The binder covers a largely helical surface of a bacterial 3-hydroxyisobutyrate dehydrogenase, where a glycine-rich turn and exposed aromatic rings lie among charged side chains.

Target: MARAVPLMECYAARIVHVGGAGAGQTTKMANQMCIAGVLGGLSEAIRLAQAADLDTERVFEAISGGAAQSWQMDNRWSTMTKGEFDHGFAIDWMRKDLGHALDEAKRLGLSAPVTALVDQFYARVQSDGGARQDTSALIRHLPEGENR

Starting binder: HHLNPEALSEEEAEYVYDEYERHPREVAGAVLSPEDERISNDIEMAMLHFENLQYEKFSPKSPEDAARIDRAIAAVGQLVLDLIELLRERRRQ

Computed backbone of the complex, before any changes:
Amino acid sequence: MARAVPLMECYAARIVHVGGAGAGQTTKMANQMCIAGVLGGLSEAIRLAQAADLDTERVFEAISGGAAQSWQMDNRWSTMTKGEFDHGFAIDWMRKDLGHALDEAKRLGLSAPVTALVDQFYARVQSDGGARQDTSALIRHLPEGENR
Amino acid sequence: HHLNPEALSEEEAEYVYDEYERHPREVAGAVLSPEDERISNDIEMAMLHFENLQYEKFSPKSPEDAARIDRAIAAVGQLVLDLIELLRERRRQ
């Protein structure tokens, strides 16, 4: 208990106050919408590289230091190419977050088509045994390279 | 409720998510005092940090980093629960 207080103060000092009631929820929604978009694009990029029979590690080296860089690319490219999705931020929780974002967008009269599309891709992965897998398992909605 | 401070079990992590999912419903439509609004915002931002640490948990840089991430998840998870209970107690008054 006493040992936890300094750590709690450290995390509390990093908490950004973003406004009145609901602003924190909306900020969290925005965060997950951004991640969904990044993983959607990343999934397609990896599958493109695989379908073109490229060395995916070389592709990562070529692009990860540039304008396409993201935390998800840096930390998930290798595991996504290997099909490794154990633990992490569960797809079940991402779908709840995206659902909240879609409901809020509807309430505000805002179009959120990327979010809506990626949420449907997550629905496919979720129903195909991916509910507890990391959000990067999104790539599973795209078939691995076919024999041709 | 007290979480394991060294690392959360899957059941403990699920408990944090479940308690957090109740929070928006508990404050929906309520008129909150400025202090209660701040506590509600702190719950949301702490949960964002909790979720970000879940992403990091999957990609630790070393065994020491994995242990650090596990302890951070536990500490932030406990913060989320403590803030939720604080707000519940304040609203009973």

The minibinder has 93 residues. Its helix 1 meets target Trp93 and Arg132, helix 2 runs from target Ala21 to Phe89, and helix 3 reaches target Tyr11. None of these binders has been made or assayed, so structures and outcomes alike are computed. Each variant builds on the incumbent, the best design so far.

## Variant 1: H2N, N41D

The H2N and N41D swaps are predicted to be neutral for binding. Binder loop position 2 has no stable contact either way. On helix 2, Asp41 hydrogen-bonds to the backbone of target Gly24, which asparagine only grazes, but no net benefit follows. The start remains the incumbent.

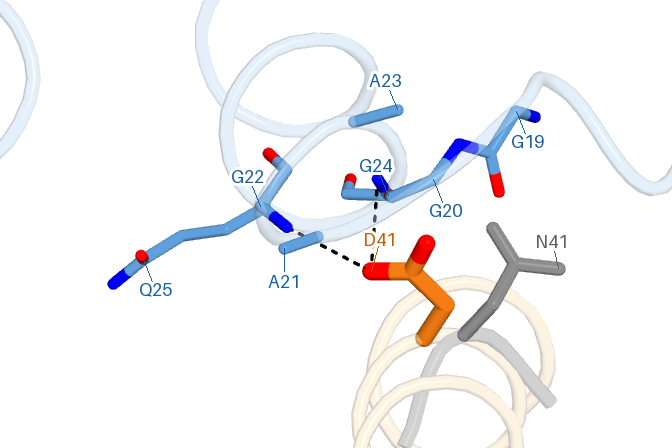
N41D beside target Gly19 to Gln25, with the old side chain gray, the new one orange and target residues blue. These views use one predicted model apiece and draw its polar contacts as dashes; the text counts only contacts that most of the models share.

## Variant 2: H49W

Predicted binding after H49W remains comparable. On helix 2, histidine skims target Arg14 and Ile15, whereas tryptophan rests against target Cys10 and Arg14. The broader ring adds contact without evident advantage and is not kept.

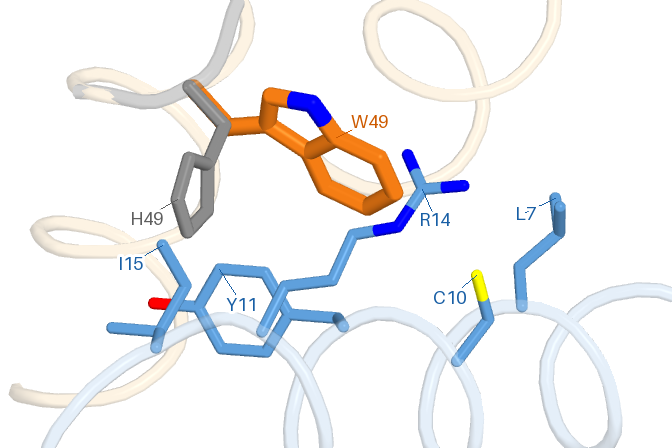
H49W with target Cys10, Arg14 and Ile15.

## Variant 3: H2F

Here is the call for H2F: modelled binding is flat. Phenylalanine brings this previously unengaged loop position against target Arg3, while binder Met45 loses target Gly24. The incumbent stands.

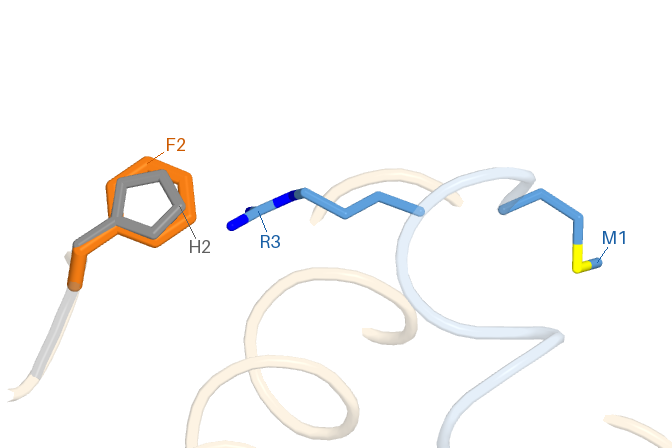
H2F near target Met1 and Arg3.

## Variant 4: R38I, L48N

The R38I and L48N pair is computed to be neutral. On helix 2, Ile38 gives up a faint contact with target His17. Asn48 replaces leucine's packing against target Asn31 with a hydrogen bond and also meets target Lys28, suggesting that this polar patch accepts either chemistry. Neither swap is kept.

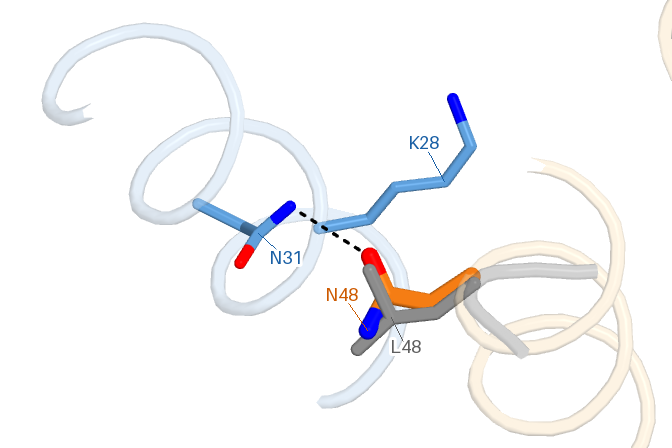
L48N with target Lys28 and Asn31.

## Variant 5: E14I

Expected binding after E14I stays about level. On helix 1, glutamate lies against target Trp93 and forms a salt bridge with target Arg132, while isoleucine only brushes both. That bridge appears dispensable in the starting design, which remains the incumbent.

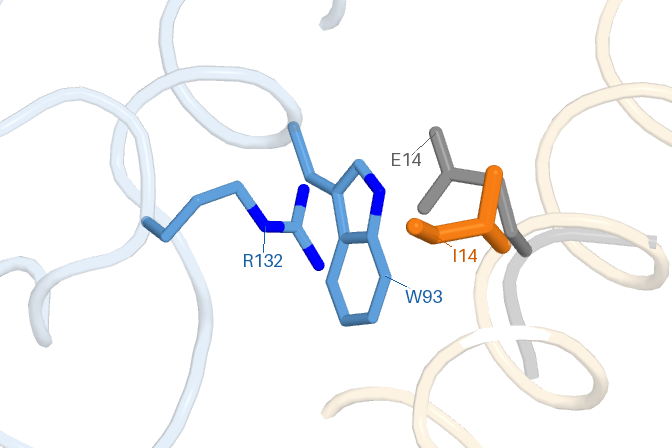
E14I beside target Trp93 and Arg132.

## Variant 6: E10R, E14D

The call for E10R with E14D is that predicted binding is up. The shorter Asp14 keeps the salt bridge to target Arg132 and now hydrogen-bonds to target Trp93. Arg10 trades its own bridge for packing against target Arg132, despite their like charges. Helix 3 also gains contacts with target Met8 and Tyr11. The new hydrogen bond may contribute, but neither swap is isolated. Both carry forward.

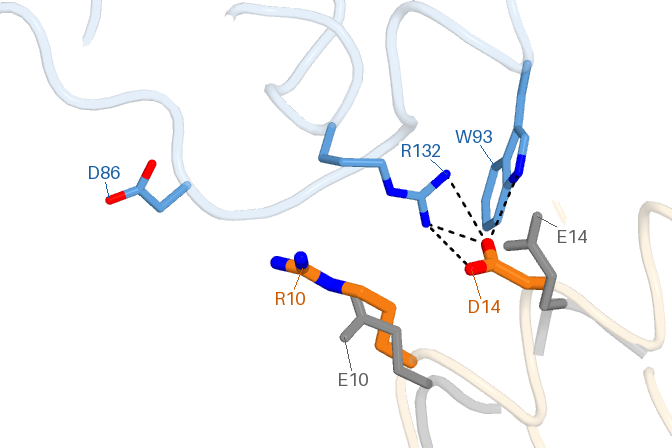
E10R and E14D with target Asp86, Trp93 and Arg132.

## Variant 7: F58G

The F58G swap is predicted to help binding. At the end of helix 2, phenylalanine lies against target Arg76, Thr79 and His87, whereas glycine hardly reaches the surface. Binder Tyr55 also loses a hydrogen bond to target Thr135. These losses do not explain the gain, though relief of crowding is possible. Gly58 joins the incumbent.

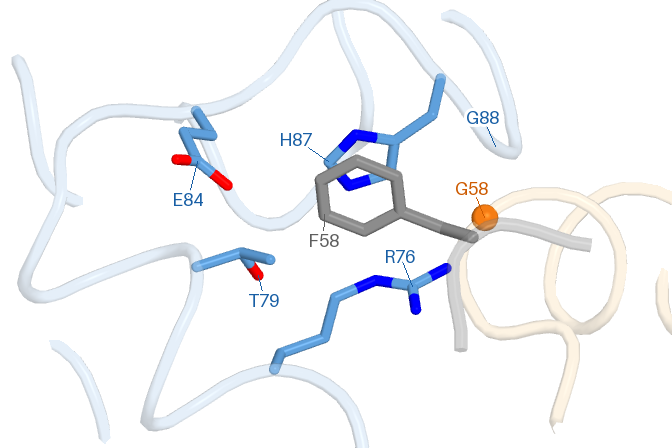
F58G near target Arg76, Thr79 and His87.

## Variant 8: Y17M, P24L

Modelled binding after Y17M and P24L improves. On helix 1, Met17 gives up tyrosine's hydrogen bonds to target Asp97 and the Trp93 backbone, and settles against target Phe89 and Trp93. Leu24 reaches target His100, where proline has no lasting contact. Flexible nonpolar side chains plausibly suit these rings, and replacing proline may steady the helix, but the credit cannot be divided. Both swaps are kept.

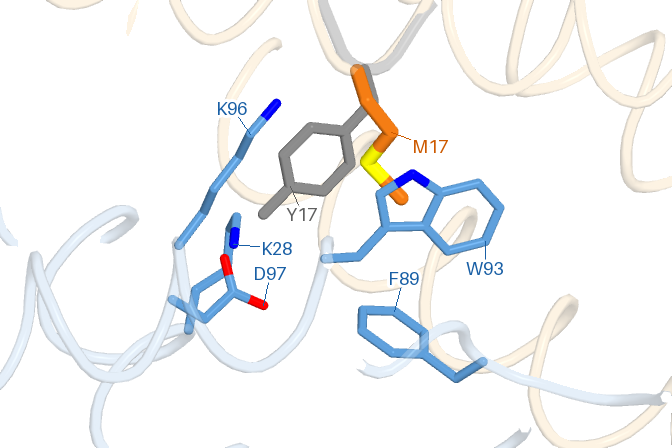
Y17M among target Phe89, Trp93, Lys96 and Asp97.

## Variant 9: Q54H

For Q54H, computed binding is up. Both side chains touch target Phe89 and Trp93 from helix 2, but histidine's flat ring may fit that aromatic pair better. Elsewhere, binder Tyr20 gains packing and a hydrogen bond with target Gln25, while binder Met17 leaves target Phe89. His54 carries forward.

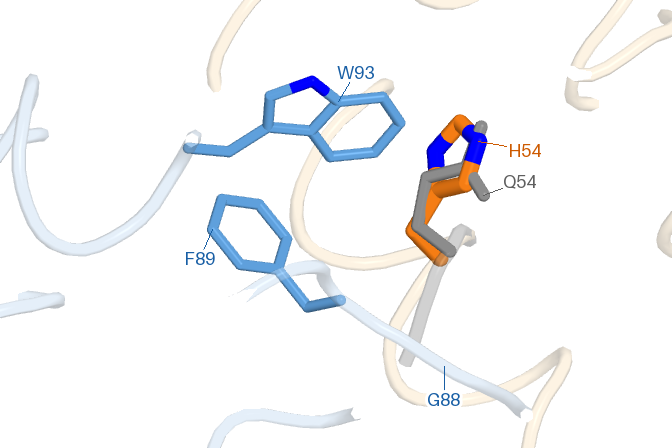
Q54H beside target Phe89 and Trp93.

## Variant 10: E44S

The E44S swap is expected to be neutral. Serine stays against target Gly24 and Gln25 but loses glutamate's hydrogen bonds to their backbone. Its helix 2 neighbour Asn41 gains bonds to the backbone of target Gly20 and Ala23, perhaps compensating. The incumbent keeps Glu44.

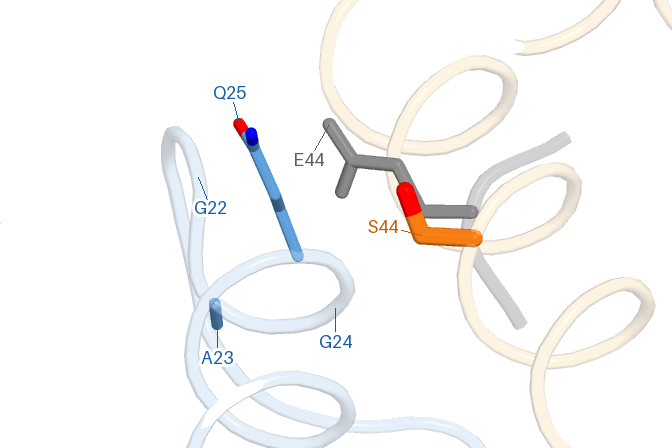
E44S alongside target Gly22 to Gln25.

## Variant 11: E51D, S59F

Predicted binding after E51D and S59F is little changed. On helix 2, Asp51 preserves the salt bridge to target Lys28 and the contact with target Phe89. In the following loop, Phe59 exchanges hydrogen bonds to target Asn75 and Arg76 for packing against target Arg76, Thr79 and His87. The trade looks even, and neither swap is retained.

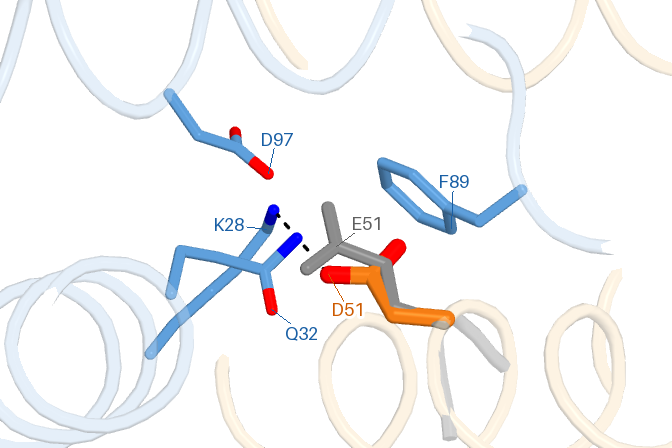
E51D with target Lys28, Phe89 and Asp97.

## Variant 12: R10D, E37F

Here is the call for R10D with E37F: modelled binding is down. Asp10 scarcely reaches target Arg132, despite its complementary charge. On helix 2, Phe37 meets target Val16 and His17 in place of Ala21. The binder shifts on the target, and its Tyr20 loses target Gln25. Either swap could be responsible, and both are dropped.

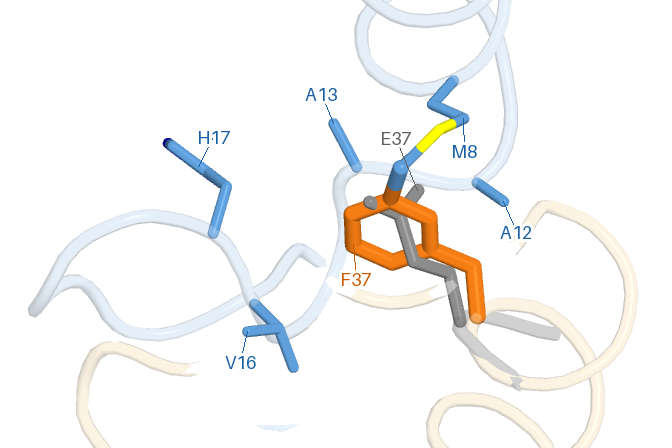
E37F near target Val16 and His17, with the old binder overlaid on the new pose.

## Variant 13: E51N, S59T

The E51N and S59T swaps are predicted to be neutral. Asn51 still touches target Phe89 but loses both the attraction to target Lys28 and the repulsion from target Asp97, which may cancel. Thr59 hydrogen-bonds to target Asn75 but lacks serine's bond to target Arg76. The incumbent is unchanged.

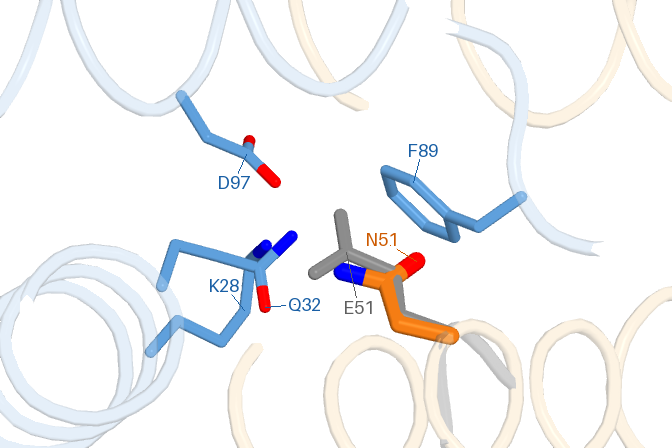
E51N with target Lys28, Phe89 and Asp97.

## Variant 14: L24Q, H49D

Computed binding after L24Q and H49D deteriorates. Polar Gln24 only grazes target Gln25 and His100, where leucine packs. Asp49 leaves target Arg14 to hydrogen-bond with target Tyr11. Binder Tyr20 and Glu21 also lose contacts, so a loosened helix 1 is a plausible cause, although neither swap is tested alone. Both are discarded.

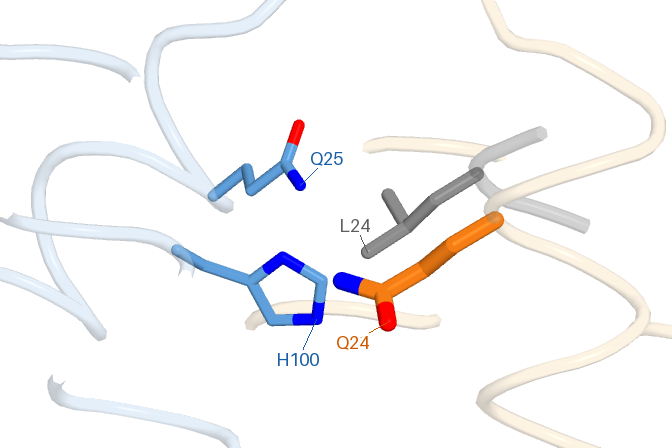
L24Q beside target Gln25 and His100.

## Variant 15: R10E, V76A

For R10E with V76A, expected binding is flat. Glu10 restores a salt bridge to target Arg132, while the small Ala76 on helix 3 loses valine's contact with target Tyr11. The effects may offset each other, or both may be minor. The incumbent stays.

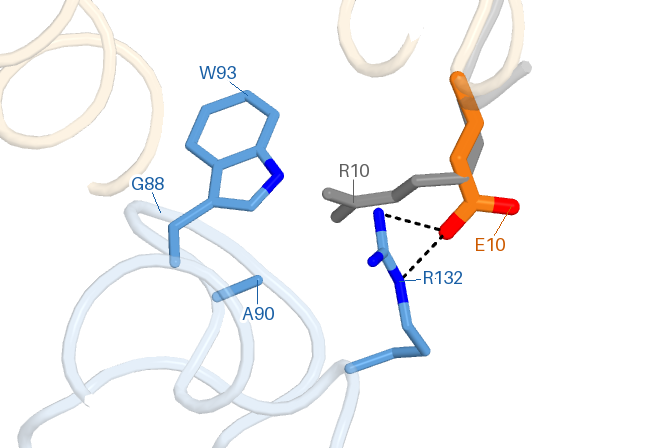
R10E near target Trp93 and Arg132.

## Variant 16: N41D, H54N

The N41D and H54N swaps are predicted to hurt binding. Asp41 keeps the hydrogen bond to the target Gly24 backbone but loses one to target His17. Asn54 holds target Trp93 but not Phe89, and binder Tyr20 and Leu24 part from target Gln25. The neutral variant 1 also contains N41D, which points tentatively to H54N, although Asn41 has no such bond to lose there. Neither is kept.

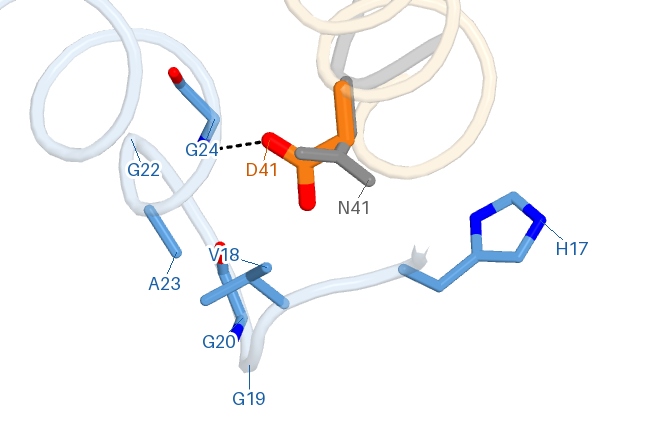
N41D with target His17, Gly20 and Gly24.

## Variant 17: A13W, Y55V

Modelled binding after A13W and Y55V worsens. On helix 1, bulky Trp13 loses alanine's fit against target Trp93. On helix 2, Val55 retains target Trp71, Phe89 and a backbone bond to target Arg76, but loses tyrosine's reach to target Ile35 and Thr135 and its hydrogen bond to target Gln32. A size mismatch at either site could explain the decline, and the incumbent stands.

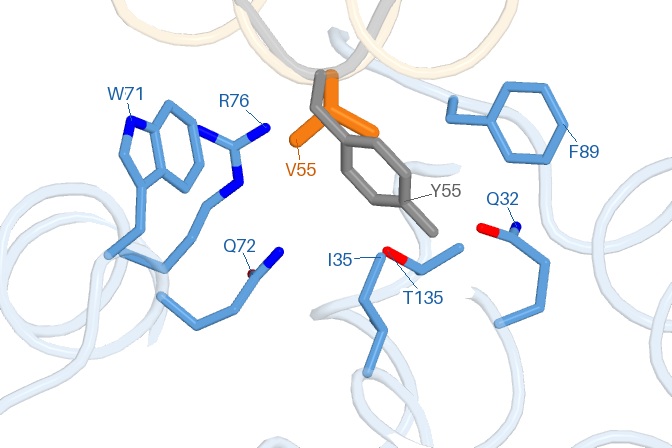
Y55V among target Gln32, Ile35, Trp71, Phe89 and Thr135.

## The final design

Variant 9 is the best overall, combining E10R, E14D, Y17M, P24L, Q54H and F58G. Its predicted binding is far better than that of the start.

Final binder: HHLNPEALSREEADYVMDEYERHLREVAGAVLSPEDERISNDIEMAMLHFENLHYEKGSPKSPEDAARIDRAIAAVGQLVLDLIELLRERRRQ

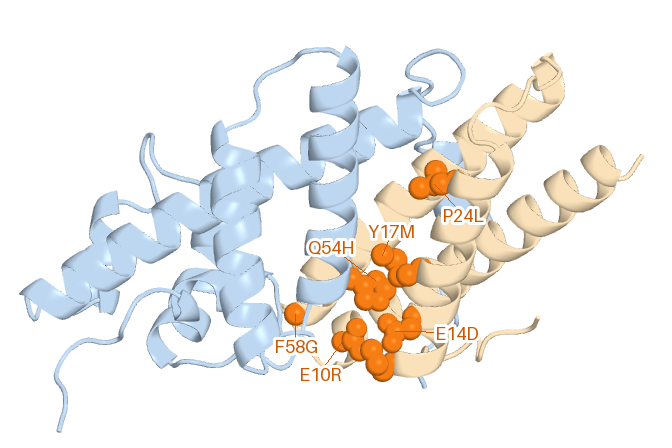
The final complex, with the target pale blue, the binder pale orange and side chains that differ from the start as orange spheres.

## What this target wants

The predictions favor close coverage of target Phe89 and Trp93, with histidine at binder position 54. Paired swaps also support, less directly, a small Ala13, a hydrogen-bonding Asp14, a flexible Met17 and a Tyr55 that combines aromatic packing with a bond to target Gln32. At binder position 58, glycine is preferred to phenylalanine.

A second patch, target Gln25 and His100, appears to suit binder Tyr20 and nonpolar Leu24. Every variant with weaker predicted binding loses the link between binder Tyr20 and target Gln25, but so does the neutral E44S, so that loss alone is not decisive.

Individual salt bridges seem negotiable, and binder positions 2, 44, 48, 51 and 59 tolerate the alternatives tried. The predictions argue against R10D with E37F, L24Q with H49D, N41D with H54N, and A13W with Y55V, each of which costs contacts beyond the swapped positions.